# Antibody mutants against a bacterial aspartate dehydrogenase

The target was a bacterial aspartate dehydrogenase, or possibly one domain of it: MSKFRIPKTNSVPYDSDKQIAVIKCSICTGEQVAGFKSKEDGHFTEVMLIRDAKDLEMFKKMYKVTEVKKEY

The starting Fv, numbered sequentially along its heavy (HC) and light (LC) chains, was: VH: EVQLVESGAEVKKPGSSVKVSCKASGYTFTDYSIHWVRQAPGQGLEWMGGIVIGEDNTYYAQKFQGRVTITADESTSTAYMELSSLRSEDTAVYYCARVSLEEKLIMDVWGQGTTVTVSS VL: QSALTQPASVSGSLGQSVTISCTGTSSGGGSFKGVSWYQQHPGKAPNLMIYETDRLSGVSNRFSGSKSGNTASLTISGLQAEDEADYYCSSVKYLFIFVFGGGTKLTVL

Here is the predicted structure of the unmutated complex.
């Protein structure tokens, strides 16, 4: 099988100048979703389900984020 | 050459377990996740779960939660999928596939598939 | 159990074009994104063709992907006999969590 490479493109880019990393928490289900909220209009882009501390640490590592606040 | 090579075909009885291996070569094992997708005869593809190798972080489809265990051994560049409490409807071809951690989330390389037959 | 709906089959004559749809539902968690298309010939592993609208290296330009709202489409132009296969869409519900459509059998007449 021939080797091929996918062109570089981030599936969900993060721009720390225009976005803030947050965890959206559902009061109804307890589900937590990490993602990026626009500082300009508040639009939230879902990225990753957060089930436990391992998920959170992986999200922080992948996006080089040091602190992520919860929102409801 | 990037390759995923799976273990050989299995014939199992209902109620038993099967563990399929997926040996990776030709790339840095910890730069990817490994996912398992099965296909029953004449049916479509069904995602079962995956593991982010370097983080040892696992993900399971709800249908398989509690019956499937996905693990990896970095020293041998091998991922494993174990399915317990087998039933006849678990008869399928089981594929492993890799997905990049830093690029598009696509299954760009697949194993050859492992046929698991569950019969009495 | 599939959150992605595809037609069970489509057909077209040699040289014609066909379009295979893949519709996400809004009732599940996550969003309809990261859509990929896979081709599978009998007895073979699936082969990745398209991510979103981007063709993978080595994939014929007769294959194109598009998306509008909750529906993604794979269009195959200039149908050839070897295009007869099963086609699957997938999406990334959340990072590292995938879902597949039920698959579409393409018959070339």
């Amino acid at each position: 099988m021939s080797k091929f490479r996918i062109p570089k493109t981030n599936s969900v880019p993060y721009d720390s100048d225009k976005q803030i990393a947050v965890i959206k928490c559902s009061i109804c289900t307890g589900e937590q979703v990490a993602g990026f909220k626009s500082k300009e209009d508040g639009h939230f882009t879902e990225v990753m389900l957060i089930r436990d501390a391992k998920d959170l640490e992986m999200f922080k590592k992948m996006y080089k984020v040091t602190e992520v606040k919860k929102e409801y | 050459e990037v390759q995923l090579v799976e273990s050989g075909a299995e014939v199992k009885k209902p109620g038993s377990s099967v563990k399929v291996s997926c040996k990776a070569s030709g790339y840095t094992f910890t730069d990817y996740s490994i996912h398992w997708v099965r296909q029953a005869p004449g049916q479509g593809l069904e995602w079962m779960g995956g593991i982010v190798i370097g983080e040892d972080n696992t993900y399971y489809a709800q249908k398989f939660q509690g019956r499937v265990t996905i693990t990896a051994d970095e020293s041998t560049s091998t991922a494993y999928m174990e399915l317990s409490s087998l039933r006849s409807e678990d008869t399928a071809v089981y594929y492993c596939a890799r997905v990049s951690l830093e690029e598009k989330l696509i299954m760009d390389v697949w194993g050859q598939g492992t046929t698991v037959t569950v019969s009495s | 159990q599939s959150a992605l709906t595809q037609p069970a089959s489509v057909s077209g004559s040699l040289g014609q074009s066909v379009t295979i749809s893949c519709t996400g539902t809004s009732s599940g968690g996550g969003s309809f994104k990261g859509v990929s298309w896979y081709q599978q010939h009998p007895g073979k592993a699936p082969n990745l063709m398209i991510y979103e609208t981007d063709r993978l290296s080595g994939v014929s330009n007769r294959f194109s992907g598009s998306k509008s709202g909750n529906t993604a489409s794979l269009t195959i132009s200039g149908l050839q006999a070897e295009d007869e296969a099963d086609y699957y869409c997938s999406s990334v519900k959340y990072l590292f969590i995938f879902v597949f459509g039920g698959g579409t059998k393409l018959t070339v007449l």

All the complexes described here were computed, so both the structures and the binding outcomes are predictions rather than measurements.

## The light-chain framework, CDR-L1 and CDR-L2

With LC Tyr51Phe, predicted binding came out about equal to that of the start, which remained the running best. This framework tyrosine had only grazed target Ser11, and the phenylalanine grazed Asn10 instead, so the hydroxyl seemed to contribute little.

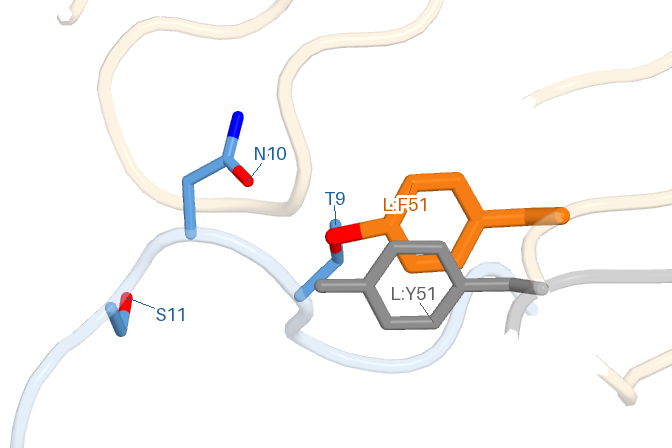
LC Tyr51Phe, with the old side chain in gray, the new one in orange, and target Thr9, Asn10 and Ser11 in blue. Here and below, any dashes link polar atoms that lie close in one sampled model; the text goes by what most predictions agree on, which may be fewer bonds.

The LC Ser31Gly mutant was predicted to keep the affinity of the running best and was not retained. With or without a side chain, this CDR-L1 position made only glancing contact with target Glu46.

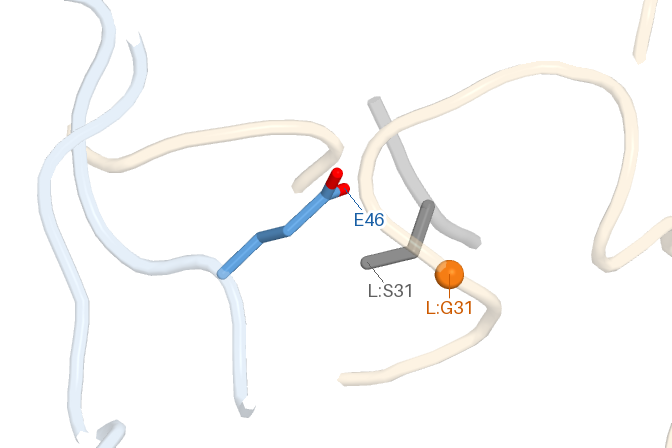
LC Ser31Gly beside target Glu46.

LC Leu56Ala was modelled as probably a neutral change and was also left behind. The CDR-L2 leucine had no settled partner, and the alanine just brushed target Phe4. A new hydrogen bond from LC Lys33 to the backbone of target Glu46 brought no evident benefit.

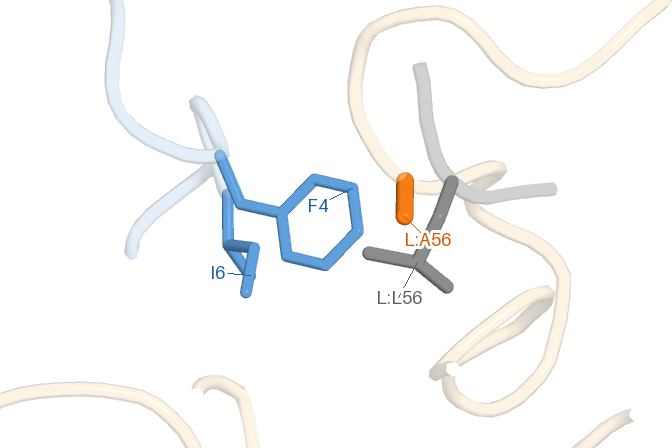
LC Leu56Ala with target Phe4 and Ile6.

## CDR-H2 and the target helix

Following HC Tyr59Asp/Ile106Val, predicted binding was greatly reduced. Tyr59 in CDR-H2 had rested against target Arg51, while Ile106 in CDR-H3 had no consistent contact. The mutant could not be placed reliably on the target, leaving no new contacts to interpret. Loss of the aromatic ring was a plausible cause, though the two mutations were not separated.

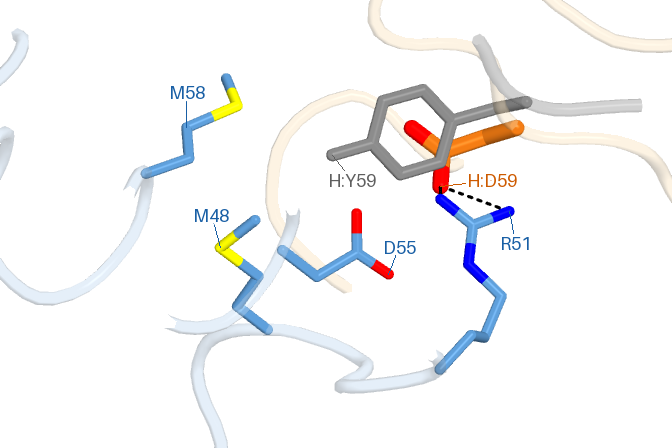
HC Tyr59Asp with target Met48, Arg51, Asp55 and Met58.

With HC Glu55Phe, computed binding came out far stronger, and this mutant became the running best. The CDR-H2 glutamate had formed a salt bridge with target Lys61, whereas the phenylalanine lay against Met58, Lys61 and Met62 on the helix. Two methionines and a lysine's aliphatic stem make a greasy patch, and covering it was presumably worth more than the ion pair. Elsewhere, LC Lys33 gained a hydrogen bond to the target Glu46 backbone, and LC Leu95 lost contact with target Met62.

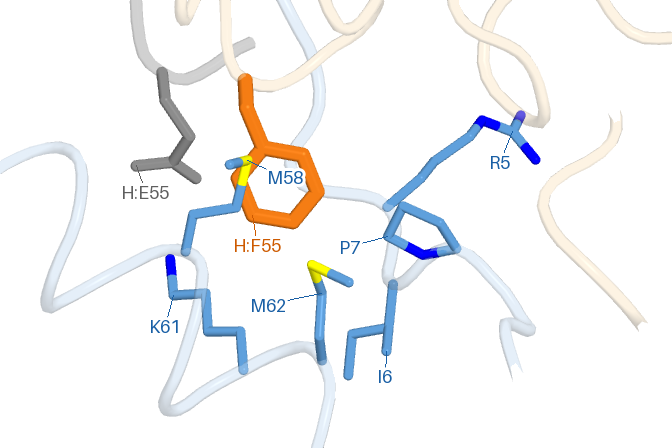
HC Glu55Phe with target Met58, Lys61, Met62 and the Arg5 to Pro7 segment.

The HC Phe55Tyr/LC Tyr94Thr mutant was predicted to lose affinity. HC Tyr55 kept the same helix contacts. In CDR-L3, however, Tyr94 had spread across target strand residues Val33, Glu46, Met48 and Leu49, and threonine only skimmed that surface. The antibody shifted, making new CDR-H3 contacts with target Phe4 and Ile6. Losing the ring over the strands looked the likelier cause.

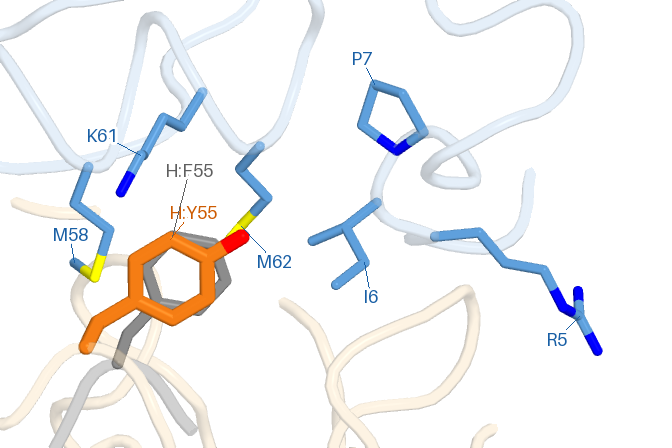
HC Phe55Tyr with target Met58, Lys61, Met62 and the Arg5 to Pro7 segment.

## CDR-H3 and CDR-L3

HC Glu103Gln was probably neutral, by prediction, and the running best stood. The CDR-H3 glutamate had brushed target Lys8, Asn10 and Ser11, and the glutamine found no lasting partner. The pose moved and HC Leu105 left target Ser11, suggesting that these loop contacts were cheap to give up.

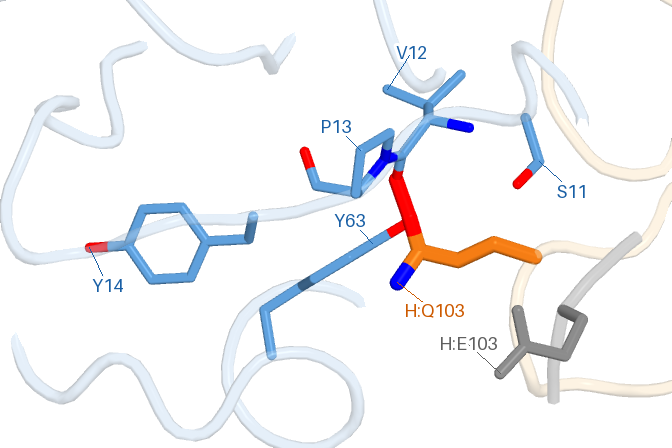
HC Glu103Gln, with the old binder superposed on the new pose, near target Ser11 to Tyr14 and Tyr63.

Following HC Phe55Ile/LC Leu95Val, modelled binding was reduced. In CDR-L3, valine preserved the leucine's main-chain hydrogen bond with target Val47 and its packing against Val47 and Met48. The isoleucine gave up the ring's helix patch, instead touching target Phe4 and making a backbone hydrogen bond to Lys54, while HC Val52 came off target Met58. New salt bridges to target Arg5 apparently could not replace that packing.

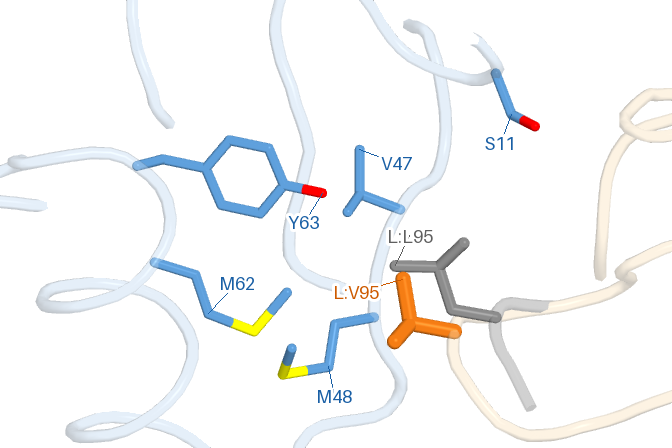
LC Leu95Val with target Val47, Met48, Met62 and Tyr63.

With LC Leu95Val/Phe96Gly, predicted binding came out level with the running best, and neither mutation was kept. Valine again held the strand contacts, but glycine lost the phenylalanine's packing against target Met58 and Met62. That was a surprising loss to tolerate, perhaps possible because HC Phe55 also covered those methionines.

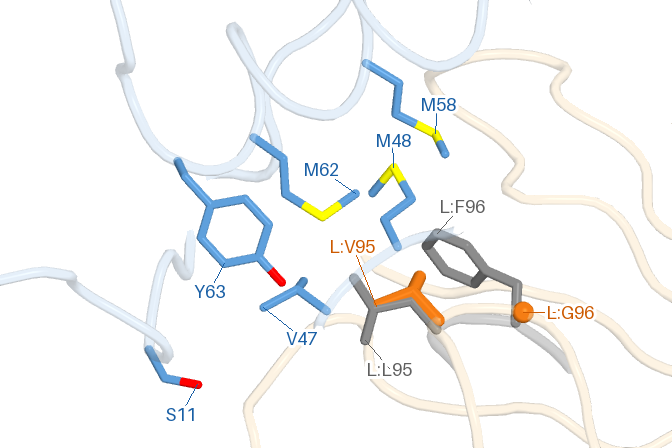
LC Leu95Val/Phe96Gly with target Val47, Met48, Met58 and Met62.

HC Glu103Asn/LC Lys93Arg gave what was expected to be a better binder, and both mutations joined HC Phe55 in the running best. The CDR-L3 lysine had no stable contact, whereas arginine formed a salt bridge with target Glu46, as suits its long reach and broad guanidinium group. HC Asn103 merely grazed target Ser11. The salt bridge was the more obvious explanation, although the arginine was not tried alone.

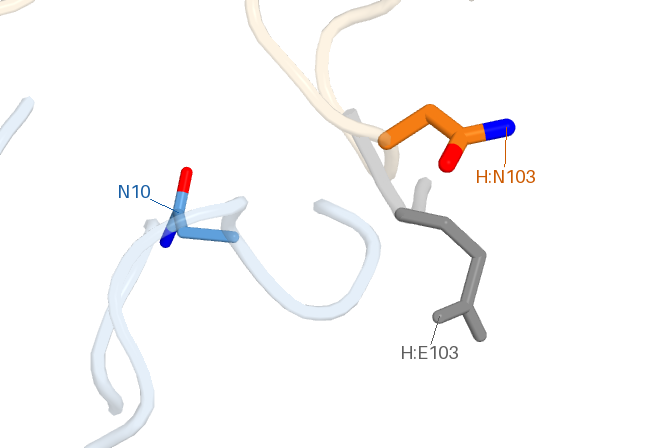
HC Glu103Asn near target Asn10.

## The heavy-chain loops

Following HC Asn57Tyr, predicted binding fell sharply. This CDR-H2 asparagine had nestled against target Lys54 and Met58, hydrogen bonding to the Lys54 backbone and to Asp55. Tyrosine still bonded to Asp55 and reached Met48, but the backbone bond disappeared, the pose shifted, and LC Leu95 lost target Met48. The ring was probably too large for a site that fitted a small amide.

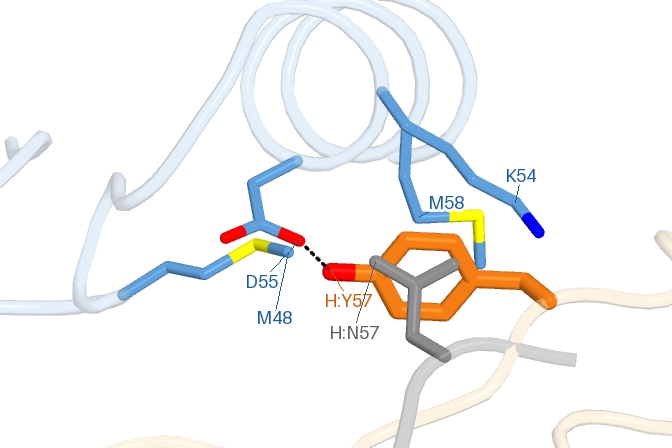
HC Asn57Tyr with target Met48, Lys54, Asp55 and Met58.

The HC Phe55Tyr/Asn103Thr mutant was predicted to match the running best and was not carried forward. Tyrosine covered target Met58, Lys61 and Met62 as phenylalanine had, so the patch seemed to accept either ring. Threonine turned a passing contact with target Ser11 into a backbone hydrogen bond, but this and some rearranged packing elsewhere produced no net gain.

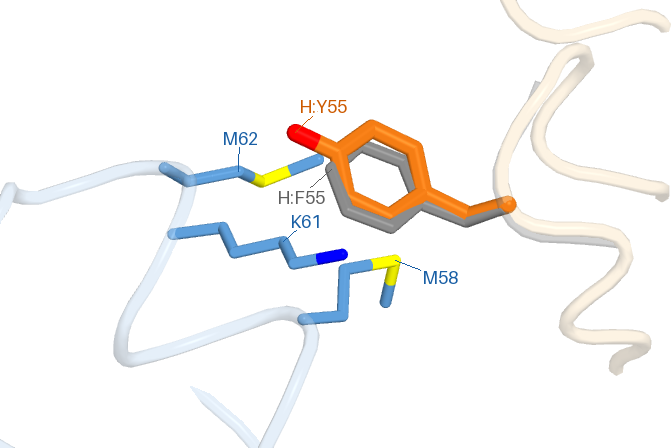
HC Phe55Tyr, with the old binder superposed on the new pose, against target Met58, Lys61 and Met62.

With HC Tyr59Ala/Leu101Trp, computed binding came out far weaker. In CDR-H3, leucine had only skirted target Thr9 to Ser11, while tryptophan made a backbone hydrogen bond to Asn10 and leaned on Met62. Alanine, though, scarcely reached target Arg51. The antibody moved, breaking the bonds from LC Lys33 and LC Leu95 to the target strand's backbone. Either the missing tyrosine or the added bulk could have displaced it.

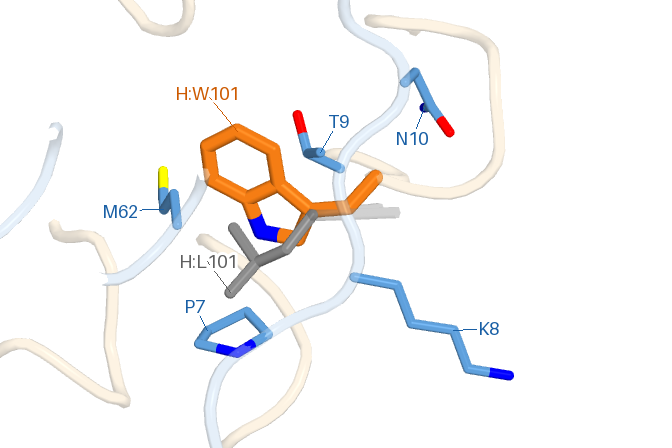
HC Leu101Trp with target Pro7 to Asn10 and Met62.

The HC Thr58Tyr/Leu101Thr mutant was expected to keep the same affinity, leaving the running best unchanged. Position 58 in CDR-H2 bonded to target Arg51 through its backbone, which tyrosine could do as well as threonine. HC Thr101 gave up only the leucine's faint contacts with the target loop.

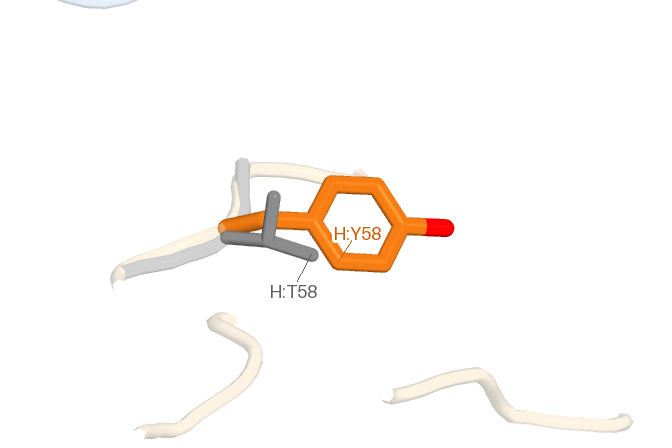
HC Thr58Tyr, with the old binder superposed on the new pose and no target residue near enough to draw.

HC Asp31Gln/Tyr59Glu was modelled as a much worse binder. In CDR-H1, glutamine lost the aspartate's salt bridge to target Lys8 and only brushed Arg5. HC Glu59 gained a salt bridge with target Arg51, but sat close to the like charge of Asp55. The pose shifted, and HC Thr58 lost its bond to target Arg51. Both mutations may have hurt, although this was another large loss in a mutant lacking HC Tyr59.

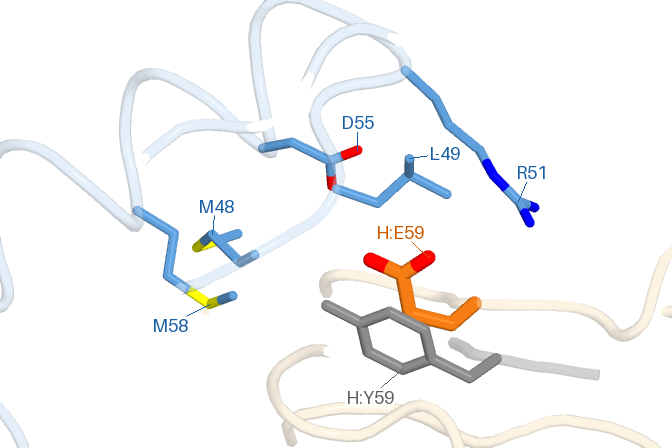
HC Tyr59Glu with target Met48, Leu49, Arg51, Asp55 and Met58.

## Both chains across the helix, strand and N-terminal loop

Following HC Phe55Tyr/LC Ser31Ala, predicted binding was enhanced, and the pair entered the running best. The local contacts did not explain it: tyrosine covered the same helix patch, and alanine grazed target Glu46 as serine had. Farther off, HC Asn103 gained a backbone hydrogen bond to target Ser11, HC Ile106 met target Pro7, and LC Lys33 met target Val12, while some packing on target Lys8 and Met48 was lost. A closer fit to the N-terminal loop may have helped, but neither mutation could be credited alone.

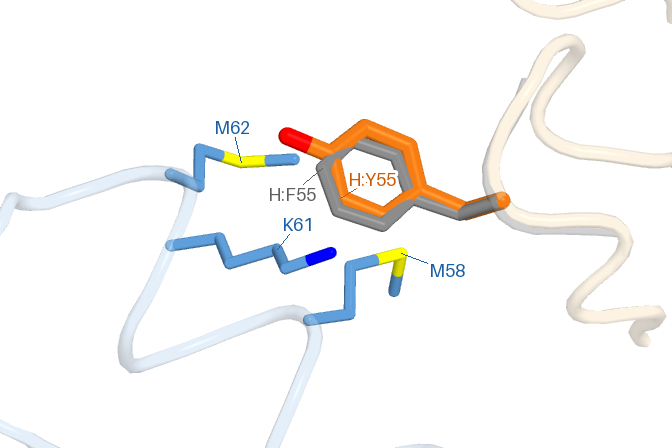
HC Phe55Tyr beside target Met58, Lys61 and Met62, with the old binder overlaid on the new pose.

With HC Leu105Asn/LC Arg93Met, modelled binding came out far weaker than for the running best. The CDR-H3 asparagine still lay against target Ser11, as leucine had, but uncharged methionine lost the salt bridge to target Glu46 and found no other partner. The recently gained loop contacts also gave way to others around target Ile6 and Pro7. The result fitted an important role for the arginine, without excluding a cost at HC position 105.

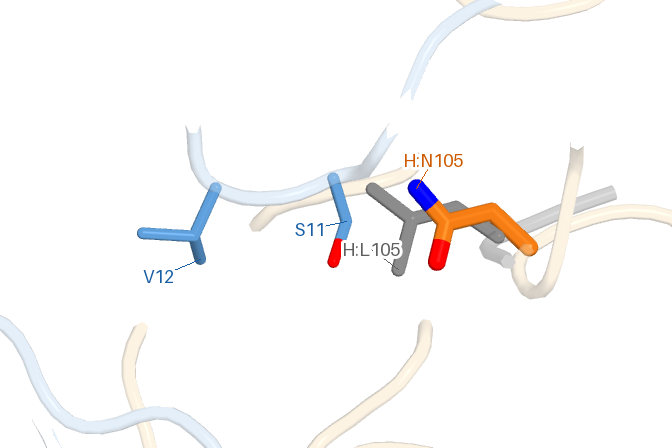
HC Leu105Asn with target Ser11 and Val12.

The HC Asn57Tyr/LC Leu56Ala mutant was predicted to lose a great deal of affinity. Tyrosine again forfeited the bond to the target Lys54 backbone, and the pose again moved. LC Leu56 had by now settled against target Phe4 and Pro7, contacts that alanine could not hold. The tyrosine had been very costly alone and probably sufficed here, but the alanine's earlier neutrality might no longer have applied.

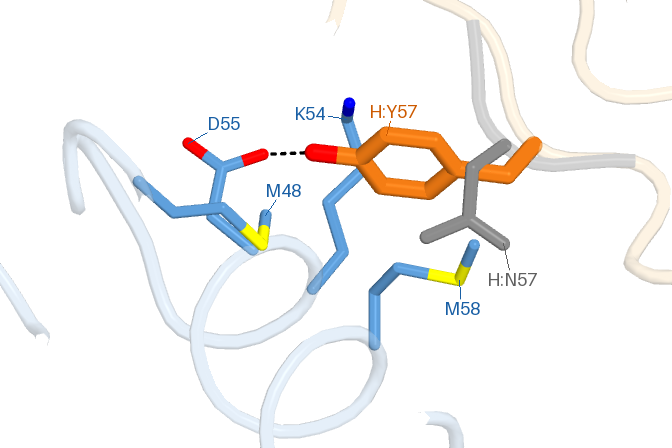
HC Asn57Tyr, with the old binder superposed on the new pose, among target Met48, Lys54, Asp55 and Met58.

## The whole interface

The best design overall carried HC Glu55Tyr/Glu103Asn and LC Ser31Ala/Lys93Arg. It had a confidently modelled interface and was predicted to bind far better than the start.

Its sequence was: VH: EVQLVESGAEVKKPGSSVKVSCKASGYTFTDYSIHWVRQAPGQGLEWMGGIVIGYDNTYYAQKFQGRVTITADESTSTAYMELSSLRSEDTAVYYCARVSLENKLIMDVWGQGTTVTVSS VL: QSALTQPASVSGSLGQSVTISCTGTSSGGGAFKGVSWYQQHPGKAPNLMIYETDRLSGVSNRFSGSKSGNTASLTISGLQAEDEADYYCSSVRYLFIFVFGGGTKLTVL

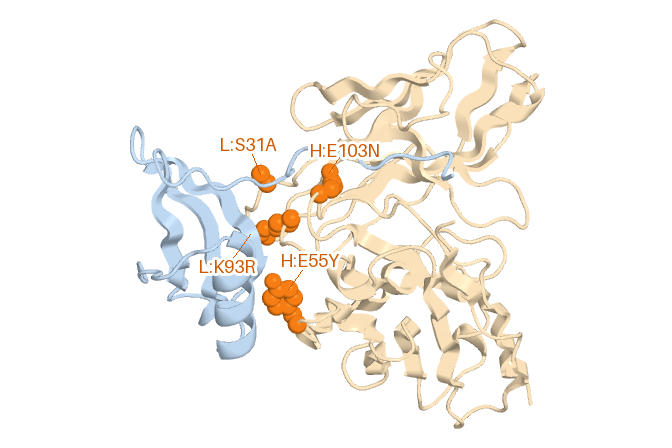
The final complex, with the target in pale blue, the binder in pale orange, and side chains that differ from the start as orange spheres.

On the target helix, the predictions favored an aromatic ring at HC position 55, either phenylalanine or tyrosine, over target Met58, Lys61 and Met62. Beside it they favored a compact asparagine at HC 57, bonding to target Asp55 and the Lys54 backbone, and tyrosine at HC 59 against target Arg51. Along the strands they favored arginine at LC 93 for target Glu46, a broad aromatic at LC 94, and a main-chain bond from LC 95 to target Val47, which leucine and valine both supplied. The preferences at HC 55 and 57 were backed by single mutations, while the others were inferred from pairs.

The predictions argued against a bulky ring at HC 57, a small or acidic residue at HC 59, a shrunken LC 94 and an uncharged LC 93. They left more freedom at HC 58, HC 103 and LC 96. Added contacts alone were a poor guide, since mutants that gained them on the N-terminal loop while loosening their hold on the helix or strands generally fared worse.